# Designing a nanobody against phosphopantothenoylcysteine synthetase

The target is phosphopantothenoylcysteine synthetase from Actinomycetes: MDDSTPSAEPRLPPLGFRRLLVVATGSLHAAFLARDLAWLRMAYPQLEAQVVLTRSALQFLTPTAVGAITGRAAQVDEWAGPVAEAVHVTWQQWAQAVLVYPASLNYLARLAVGLADSPSLLAIQCSAAPVVVAPALPPGGWDSPVTAAHVAALAQRPTVTVLPPVPVRSFTTGRDDAYGPPPFTAALGTVELLRHRLQGETA

Starting nanobody, numbered sequentially: QVQLQESGGGLVQAGGSLRLSCVASGRNVSDYPMVWFRQAPGKERKFVAAILGGATLYAESVKGRFTISRDNAKNTVHLQMNSLKPEDTAVYYCHSRDSDTEPSYWGKGTQVTVSS

Modelled complex:
Amino acid sequence: MDDSTPSAEPRLPPLGFRRLLVVATGSLHAAFLARDLAWLRMAYPQLEAQVVLTRSALQFLTPTAVGAITGRAAQVDEWAGPVAEAVHVTWQQWAQAVLVYPASLNYLARLAVGLADSPSLLAIQCSAAPVVVAPALPPGGWDSPVTAAHVAALAQRPTVTVLPPVPVRSFTTGRDDAYGPPPFTAALGTVELLRHRLQGETA
Amino acid sequence: QVQLQESGGGLVQAGGSLRLSCVASGRNVSDYPMVWFRQAPGKERKFVAAILGGATLYAESVKGRFTISRDNAKNTVHLQMNSLKPEDTAVYYCHSRDSDTEPSYWGKGTQVTVSS
Repeated sequence: MDDSTPSAEPRLPPLGFRRLLVVATGSLHAAFLARDLAWLRMAYPQLEAQVVLTRSALQFLTPTAVGAITGRAAQVDEWAGPVAEAVHVTWQQWAQAVLVYPASLNYLARLAVGLADSPSLLAIQCSAAPVVVAPALPPGGWDSPVTAAHVAALAQRPTVTVLPPVPVRSFTTGRDDAYGPPPFTAALGTVELLRHRLQGETA
Repeated sequence: QVQLQESGGGLVQAGGSLRLSCVASGRNVSDYPMVWFRQAPGKERKFVAAILGGATLYAESVKGRFTISRDNAKNTVHLQMNSLKPEDTAVYYCHSRDSDTEPSYWGKGTQVTVSS
């Protein structure tokens, strides 16, 4: 049994966390997240993913689709009525890691300046967990001096890493001047690497 | 059991380059996080770089100067260190751990000394 030549199929790296909060924000790339979530469930069946959709993300990915794909009801990034009293604390305490994928220009900016005007933002601003932010930006968004300042501010936070986005075709301009997030697998790997950094550094 | 062995350290003048290697046994470097830390005498251990699958992460102080890579055939992780500064002087340790419930595996370290 164990003396056979290993298969050519790639082996998936183990992840040392089991509870992942996935915040999807308003970008066309949120529509593509459905495939990534399906892959995640099959590739890492022991990992619990709680998906939180911003209101703008609902234009691209529905809670019904997320629930069907992940087996766990999606939540919307809002305090809604009396039953929303502590959802940000619940997410903060439950999540071992946070992935913002995709991160819109607006969400990146709000996170960078310390806004906490949604439950997901408040959870992140108060959390010691690793947070990986994967921007998806319109033409001009990544190259803006304002974005550069926001990325630099986030880089000062030891628990936060912003992934450089990759150039993609803008359907509006027809040029490769928009930015999409790196592959979901790379974002996931970065969460694990950040976890190792935080646990391995001595005070 | 996992064992990690670093090599490639030495004395180099500022502006020079070194390439560190970490050979692993008991674990495939392609399947697990492989991490470099460094510790200067009397100072806290600091993160340098890490690799897992297609993902890499670098400390801000080394970004653009250091490159982490792996050679799966030799089960080895490399740290290419360019434009070395005296502040890079430290013992460099290879590290791997895949969960909080498993022990951390550390190499014995390799000394890097950068003279001005």

All structures and binding effects here are computed; none has been measured.

## 1. A55L, L57Y and D98T

The binder's Ala55 rests on target Gly189, its Leu57 on Thr161, Leu193, Leu194 and Arg197, and its Asp98 grazes Gly16, Glu192 and Arg195. Do these mutations help or harm predicted binding?

Neither, really, so the starting design remains the running best. Leu55 covers more of the target's helix, Tyr57 hydrogen-bonds to Thr161, and Thr98 makes backbone hydrogen bonds. Losing binder Arg97's contact with target His196 may offset these gains.

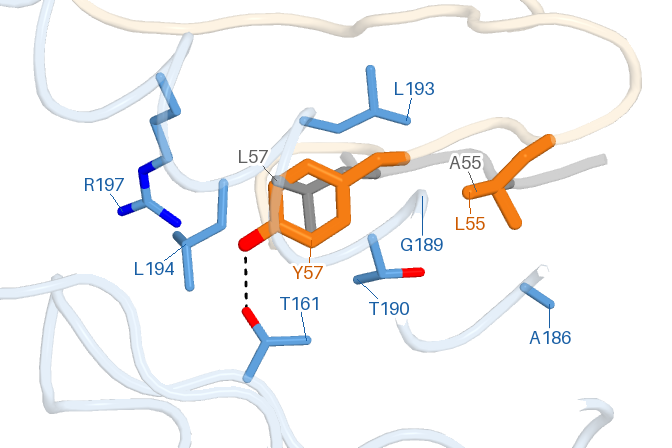
L57Y and A55L near target Thr161, Gly189 and Leu193, with old side chains gray, new ones orange and target residues blue. Only one of the repeated predictions is pictured each time, with dashes for its possible hydrogen bonds; only those that persist from model to model count as bonds in the text.

## 2. Y58F

The binder's Tyr58 only brushes target Arg197. Does Y58F improve predicted binding, or is it a liability?

Neither; it's neutral. Phe58 is just as peripheral, so the hydroxyl probably contributes little.

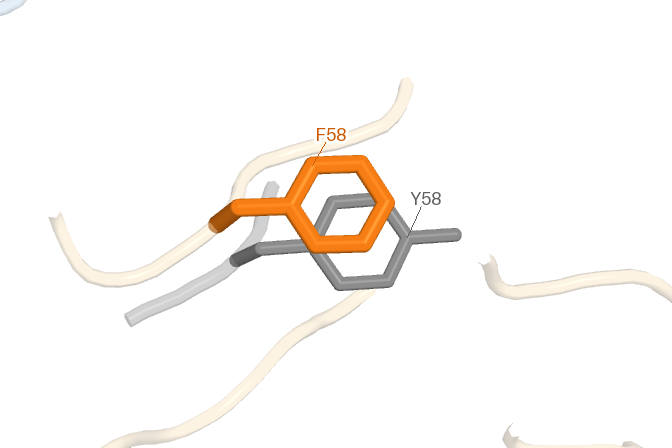
Y58F, with no target residue close enough to draw.

## 3. N28T, P33A and S104D

Binder Asn28 grazes target Arg11, Pro33 lies against target His196, and Ser104 has no steady partner. How does this candidate stack up against the running best?

Ahead of it in predicted binding, and all three mutations carry forward. Ala33 keeps the His196 contact, Thr28 and Asp104 have no lasting partners, and binder Arg97 leaves His196. These contacts don't explain the gain.

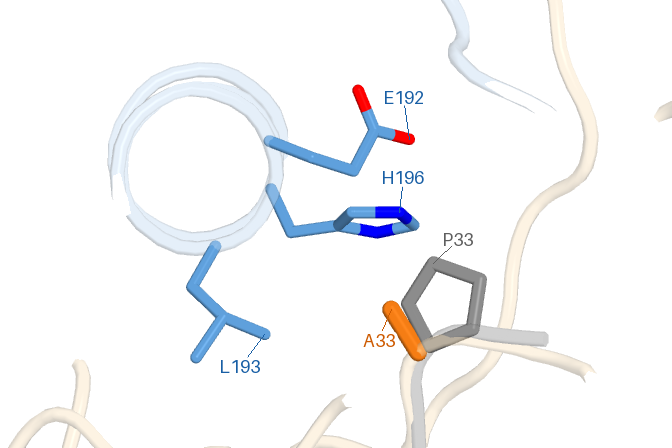
P33A beside target Glu192, Leu193 and His196.

## 4. Y32V

The binder's Tyr32 sits against target Pro14. Is Y32V expected to be affinity-enhancing, affinity-reducing or neutral?

Neutral. The shorter valine loses the contact, which suggests that this ring-on-proline packing is dispensable here.

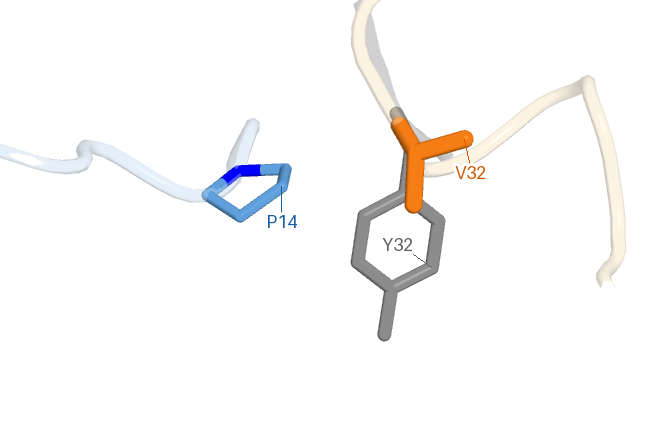
Y32V near target Pro14.

## 5. T56M

Binder Thr56 skims target Leu193. Does T56M raise, lower or preserve modelled binding?

It preserves it. Methionine also just skims Leu193, apparently burying little extra surface.

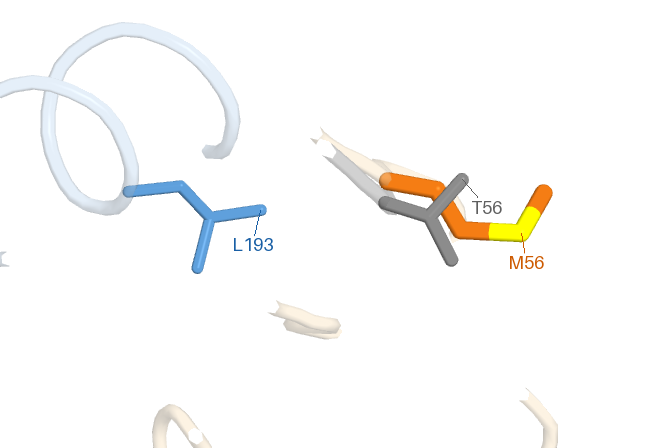
T56M near target Leu193.

## 6. L52F, R97N and D104Y

Binder Leu52 nestles against target Pro13, Glu192 and Leu193, Arg97 hydrogen-bonds to target Gln199, and Asp104 has no steady partner. Do the mutations help or harm?

They harm predicted binding greatly. Phe52 adds target Leu15 and Gly189, and Tyr104 takes up a hydrogen bond to Gln199, while Asn97 only grazes Arg195 and His196. Aromatic crowding could be responsible, but no mutation is tested alone.

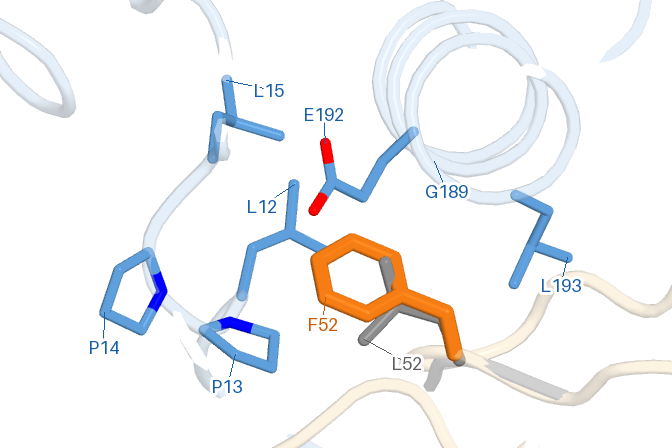
L52F among target Pro13, Leu15, Gly189, Glu192 and Leu193.

## 7. A55T

The binder's Ala55 touches target Gly189. Is A55T an improvement or a liability?

It improves predicted binding and joins the running best. Thr55 lies against target Thr190 and Leu193, although binder Asp31 and Leu57 lose contact with Arg11 and Thr161, respectively. A compact, branched side chain probably fits this helix surface better than alanine. Leucine also reached these residues, without a gain, but alongside other mutations.

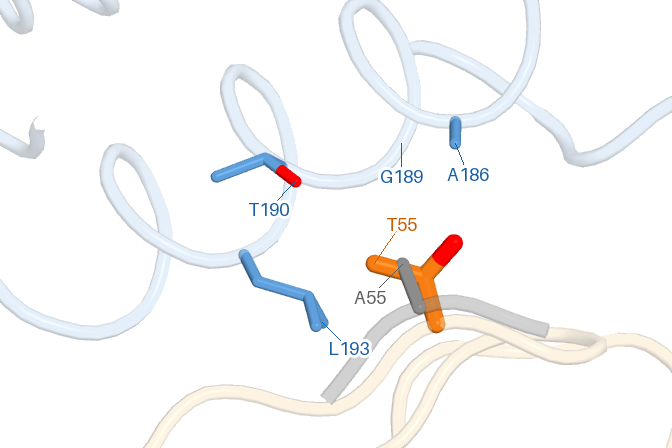
A55T beside target Gly189, Thr190 and Leu193.

## 8. D31T, L57Y and D100Y

Binder Asp31 brushes target Arg11 and Pro14, and Leu57 covers target Leu193 and Leu194. The binder's Asp100 forms a salt bridge with Arg195 and a hydrogen bond with Gln199. How does this candidate compare with the running best?

It falls far behind in predicted binding. Thr31 stays peripheral, Tyr57 hydrogen-bonds to target Thr161 and Arg197, and Tyr100 trades its polar links for packing on Arg18. Binder Arg97 now sits near the like-charged target Arg195, and Thr55 leaves Thr190. Since L57Y was tolerated earlier, removing the acid is a plausible, unproven cause.

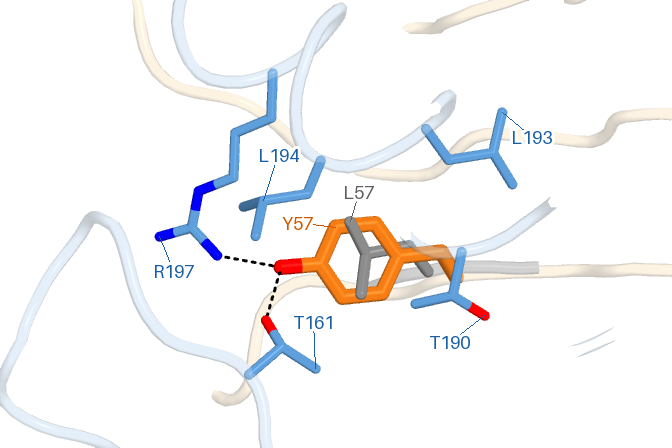
L57Y near target Thr161, Leu193, Leu194 and Arg197.

## 9. V29L, G53E and P103N

The binder's Val29, Gly53 and Pro103 all lack steady target contacts. Would this candidate be affinity-enhancing, affinity-reducing or neutral?

Neutral, by prediction. Of the new residues, only Glu53 finds a partner, target Pro13. Binder Asp100 loses its links to Arg195 and Gln199, while Phe37 and Arg97 gain packing on Arg197 and His196. The salt bridge thus seems expendable in some settings.

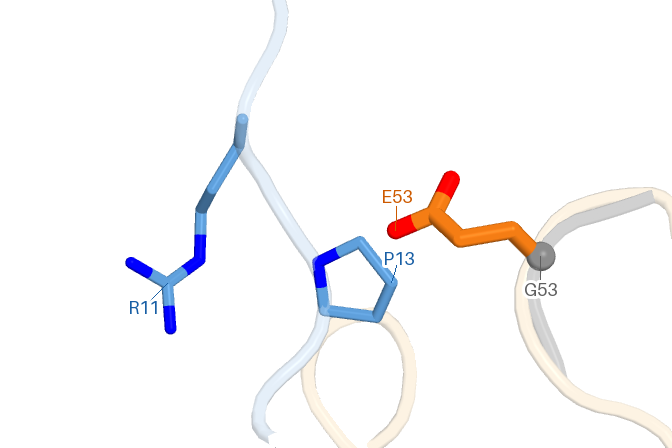
G53E near target Arg11 and Pro13.

## 10. D31N, R97L and D100H

Binder Asp31 grazes target Arg11 and Pro14, Arg97 grazes target His196 and Gln199, and Asp100 bonds to Arg195 and Gln199. Do these mutations raise, lower or preserve computed binding?

They lower it. Asn31 remains marginal, and Leu97 settles against His196 and Gln199, its backbone hydrogen-bonding to His196. His100 turns to target Arg18. The new packing may not make up for removing the acid from this arginine-rich patch.

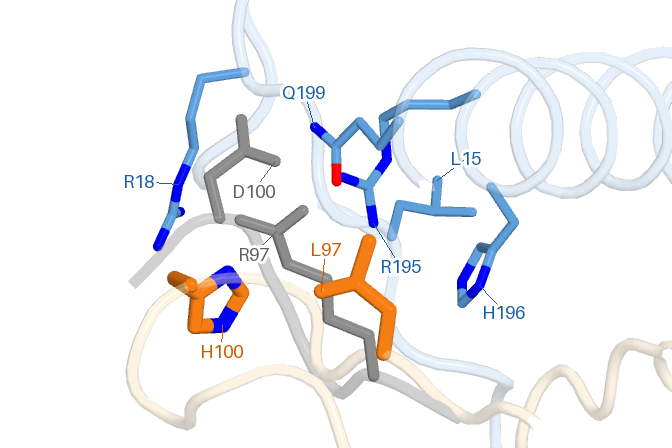
D100H and R97L near target Arg18, Arg195, His196 and Gln199, with the old binder laid onto the new pose.

## 11. D31S, Y32W and R97Y

Binder Tyr32 rests on target Pro14, Asp31 lightly touches Arg11 and Pro14, and Arg97 lightly touches His196 and Gln199. Does this set help or harm?

It harms predicted binding severely, and the nanobody shifts position. Ser31 has no steady contact, Trp32 moves to a target patch including Leu163 and Pro182, and Tyr97 to Pro13, Thr185, Ala186 and Gly189. Binder Ala33 and Val35 leave His196, and Phe37 leaves Glu201. The larger rings may not fit the original arrangement.

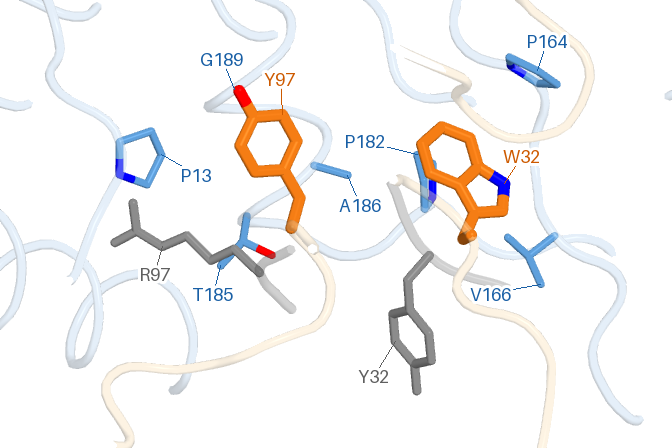
R97Y and Y32W near target Pro13, Pro182 and Ala186, with the old binder laid onto the new pose.

## 12. L57K

The binder's Leu57 lies across target Leu193 and Leu194. Does L57K improve binding, or is it a liability?

It's a major predicted liability, and no reliable binding arrangement emerges. Lysine probably fares badly because it brings a charge to a greasy patch near target Arg197, whereas uncharged tyrosine could still pack there.

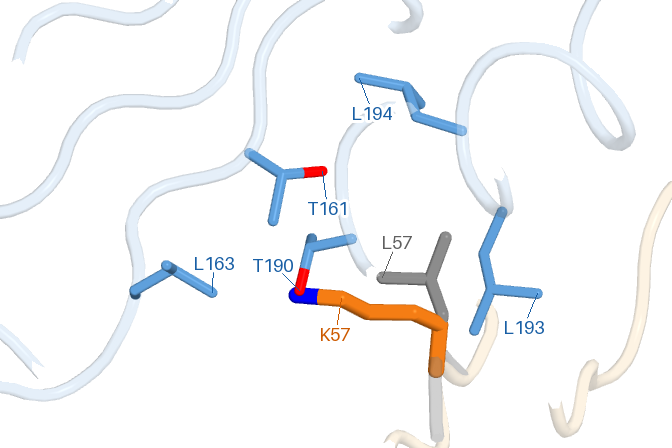
L57K near target Thr161, Leu193 and Leu194, laid onto the earlier design's pose.

## 13. A50L, R97G and D100R

Binder Ala50 touches target Leu193, Arg97 skims His196 and Gln199, and Asp100 pairs with Arg195 and Gln199. Where does this candidate stand against the running best?

Far behind in predicted binding, with no trustworthy model of the complex. Leu50 could crowd Leu193, Gly97 could loosen the binder's CDR3 loop, and Arg100 could repel Arg195; their effects can't be separated.

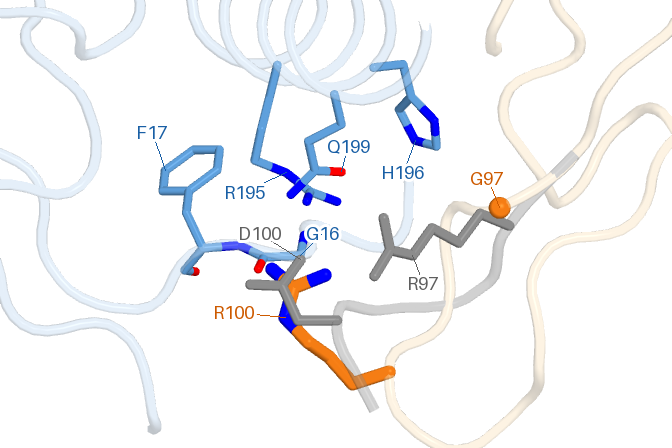
D100R and R97G near target Arg195, His196 and Gln199, laid onto the earlier design's pose.

## 14. V35I

The binder's Val35 presses against target His196. Is V35I expected to enhance affinity, reduce it or leave it alone?

To reduce it. Ile35 keeps the same partner, so the contacts offer no explanation, though the space may be too snug for another carbon.

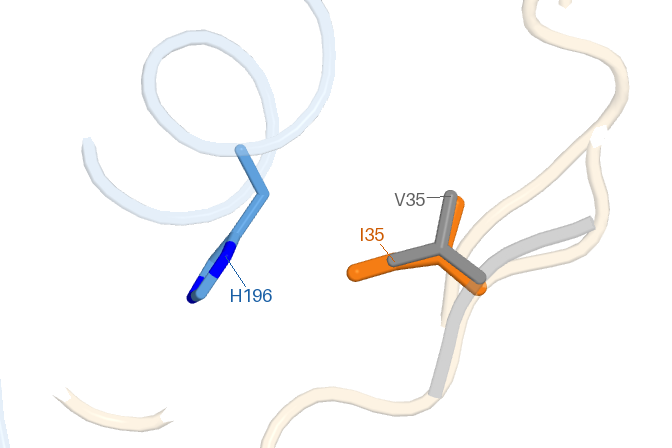
V35I beside target His196.

## 15. D31Y

Binder Asp31 makes glancing contact with target Arg11 and Pro14. Does D31Y raise, lower or preserve predicted binding?

It preserves it. Tyr31 only brushes target Pro13 and Pro14, while binder Phe37 and Trp106 pick up Arg197 and Gly200. This edge position seems to have room for a ring but little use for one.

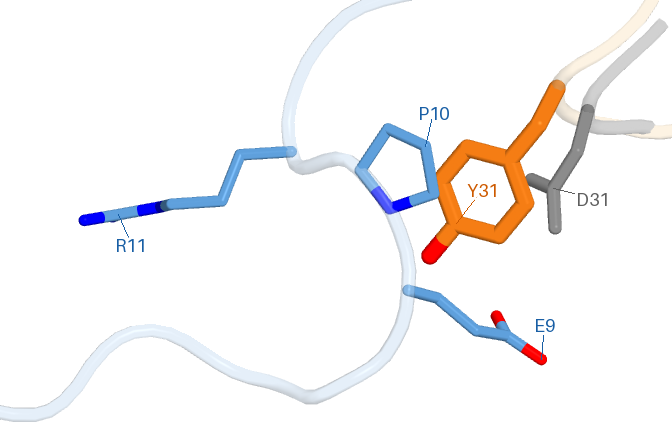
D31Y near target Glu9, Pro10 and Arg11.

## 16. D31I, I51M and R97S

Three light contacts are involved: binder Asp31 with target Arg11 and Pro14, Ile51 with Leu193, and Arg97 with His196 and Gln199. Do the mutations help or harm?

They help predicted binding, and all three enter the running best. Ser97 hydrogen-bonds to target Arg195 and Gln199 and, through its backbone, to His196. Ile31 and binder Thr28 engage target Glu9, while Met51 stays marginal. Binder Thr55 leaves Leu193, and Asp100 loses its bond to Gln199. A small hydroxyl plausibly suits the neighborhood of Arg195 better than another positive charge, but the credit can't be assigned to one mutation.

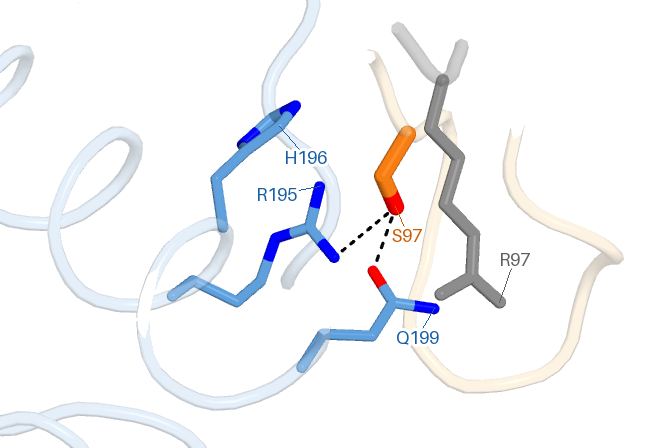
R97S beside target Arg195, His196 and Gln199.

## 17. Y32M, S97Y and D104L

Binder Tyr32 lies on target Pro10 and Pro14, Ser97 bonds to Arg195, His196 and Gln199, and Asp104 rests on Gln199. Is this set an improvement or a liability?

A large predicted liability, leaving no dependable pose. Tyrosine may be too bulky for serine's niche, consistent with the earlier Tyr97 candidate, though both carry other mutations.

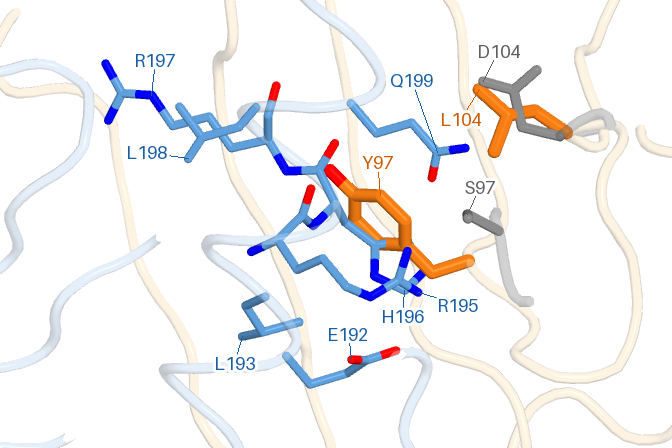
S97Y and D104L near target Arg195, His196 and Gln199, laid onto the earlier design's pose.

## What does this target want from a binder?

The best design is candidate 16, which carries N28T, D31I, P33A, I51M, A55T, R97S and S104D. It has a confidently modelled interface and far better predicted binding than the start.

Its sequence: QVQLQESGGGLVQAGGSLRLSCVASGRTVSIYAMVWFRQAPGKERKFVAAMLGGTTLYAESVKGRFTISRDNAKNTVHLQMNSLKPEDTAVYYCHSSDSDTEPDYWGKGTQVTVSS

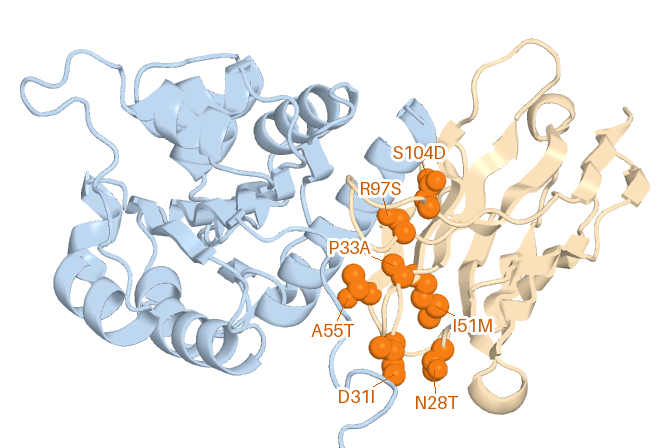
The final complex, with the target pale blue, the binder pale orange and side chains that differ from the start as orange spheres.

The predictions favor a close fit along the target's helix from Gly189 to Glu201. Binder Ala50, Leu52 and Leu57 give target Leu193 and its neighbors a hydrophobic cover, and compact Thr55 meets Thr190. Small side chains, the binder's Ala33 and Val35, sit against target His196. Framework residues Phe37, Arg45, Phe47 and Trp106, never varied here, hold the helix's end around Gly200 and Glu201.

Near target Arg195 and Gln199, the predictions favor a small hydrogen-bonding serine at binder position 97 and an aspartate at 100, although that evidence comes from combined mutations. Binder Thr28, Ile31 and Tyr32 add contacts with the target's N-terminal loop, but positions 31 and 32 tolerate change, as do 56 and 58.

The clearest things to avoid, by prediction, are lysine at binder position 57 and the larger isoleucine at 35. Tyrosine at 97 and replacements for Asp100 are also suspect, since they appear only in candidates with weaker predicted binding.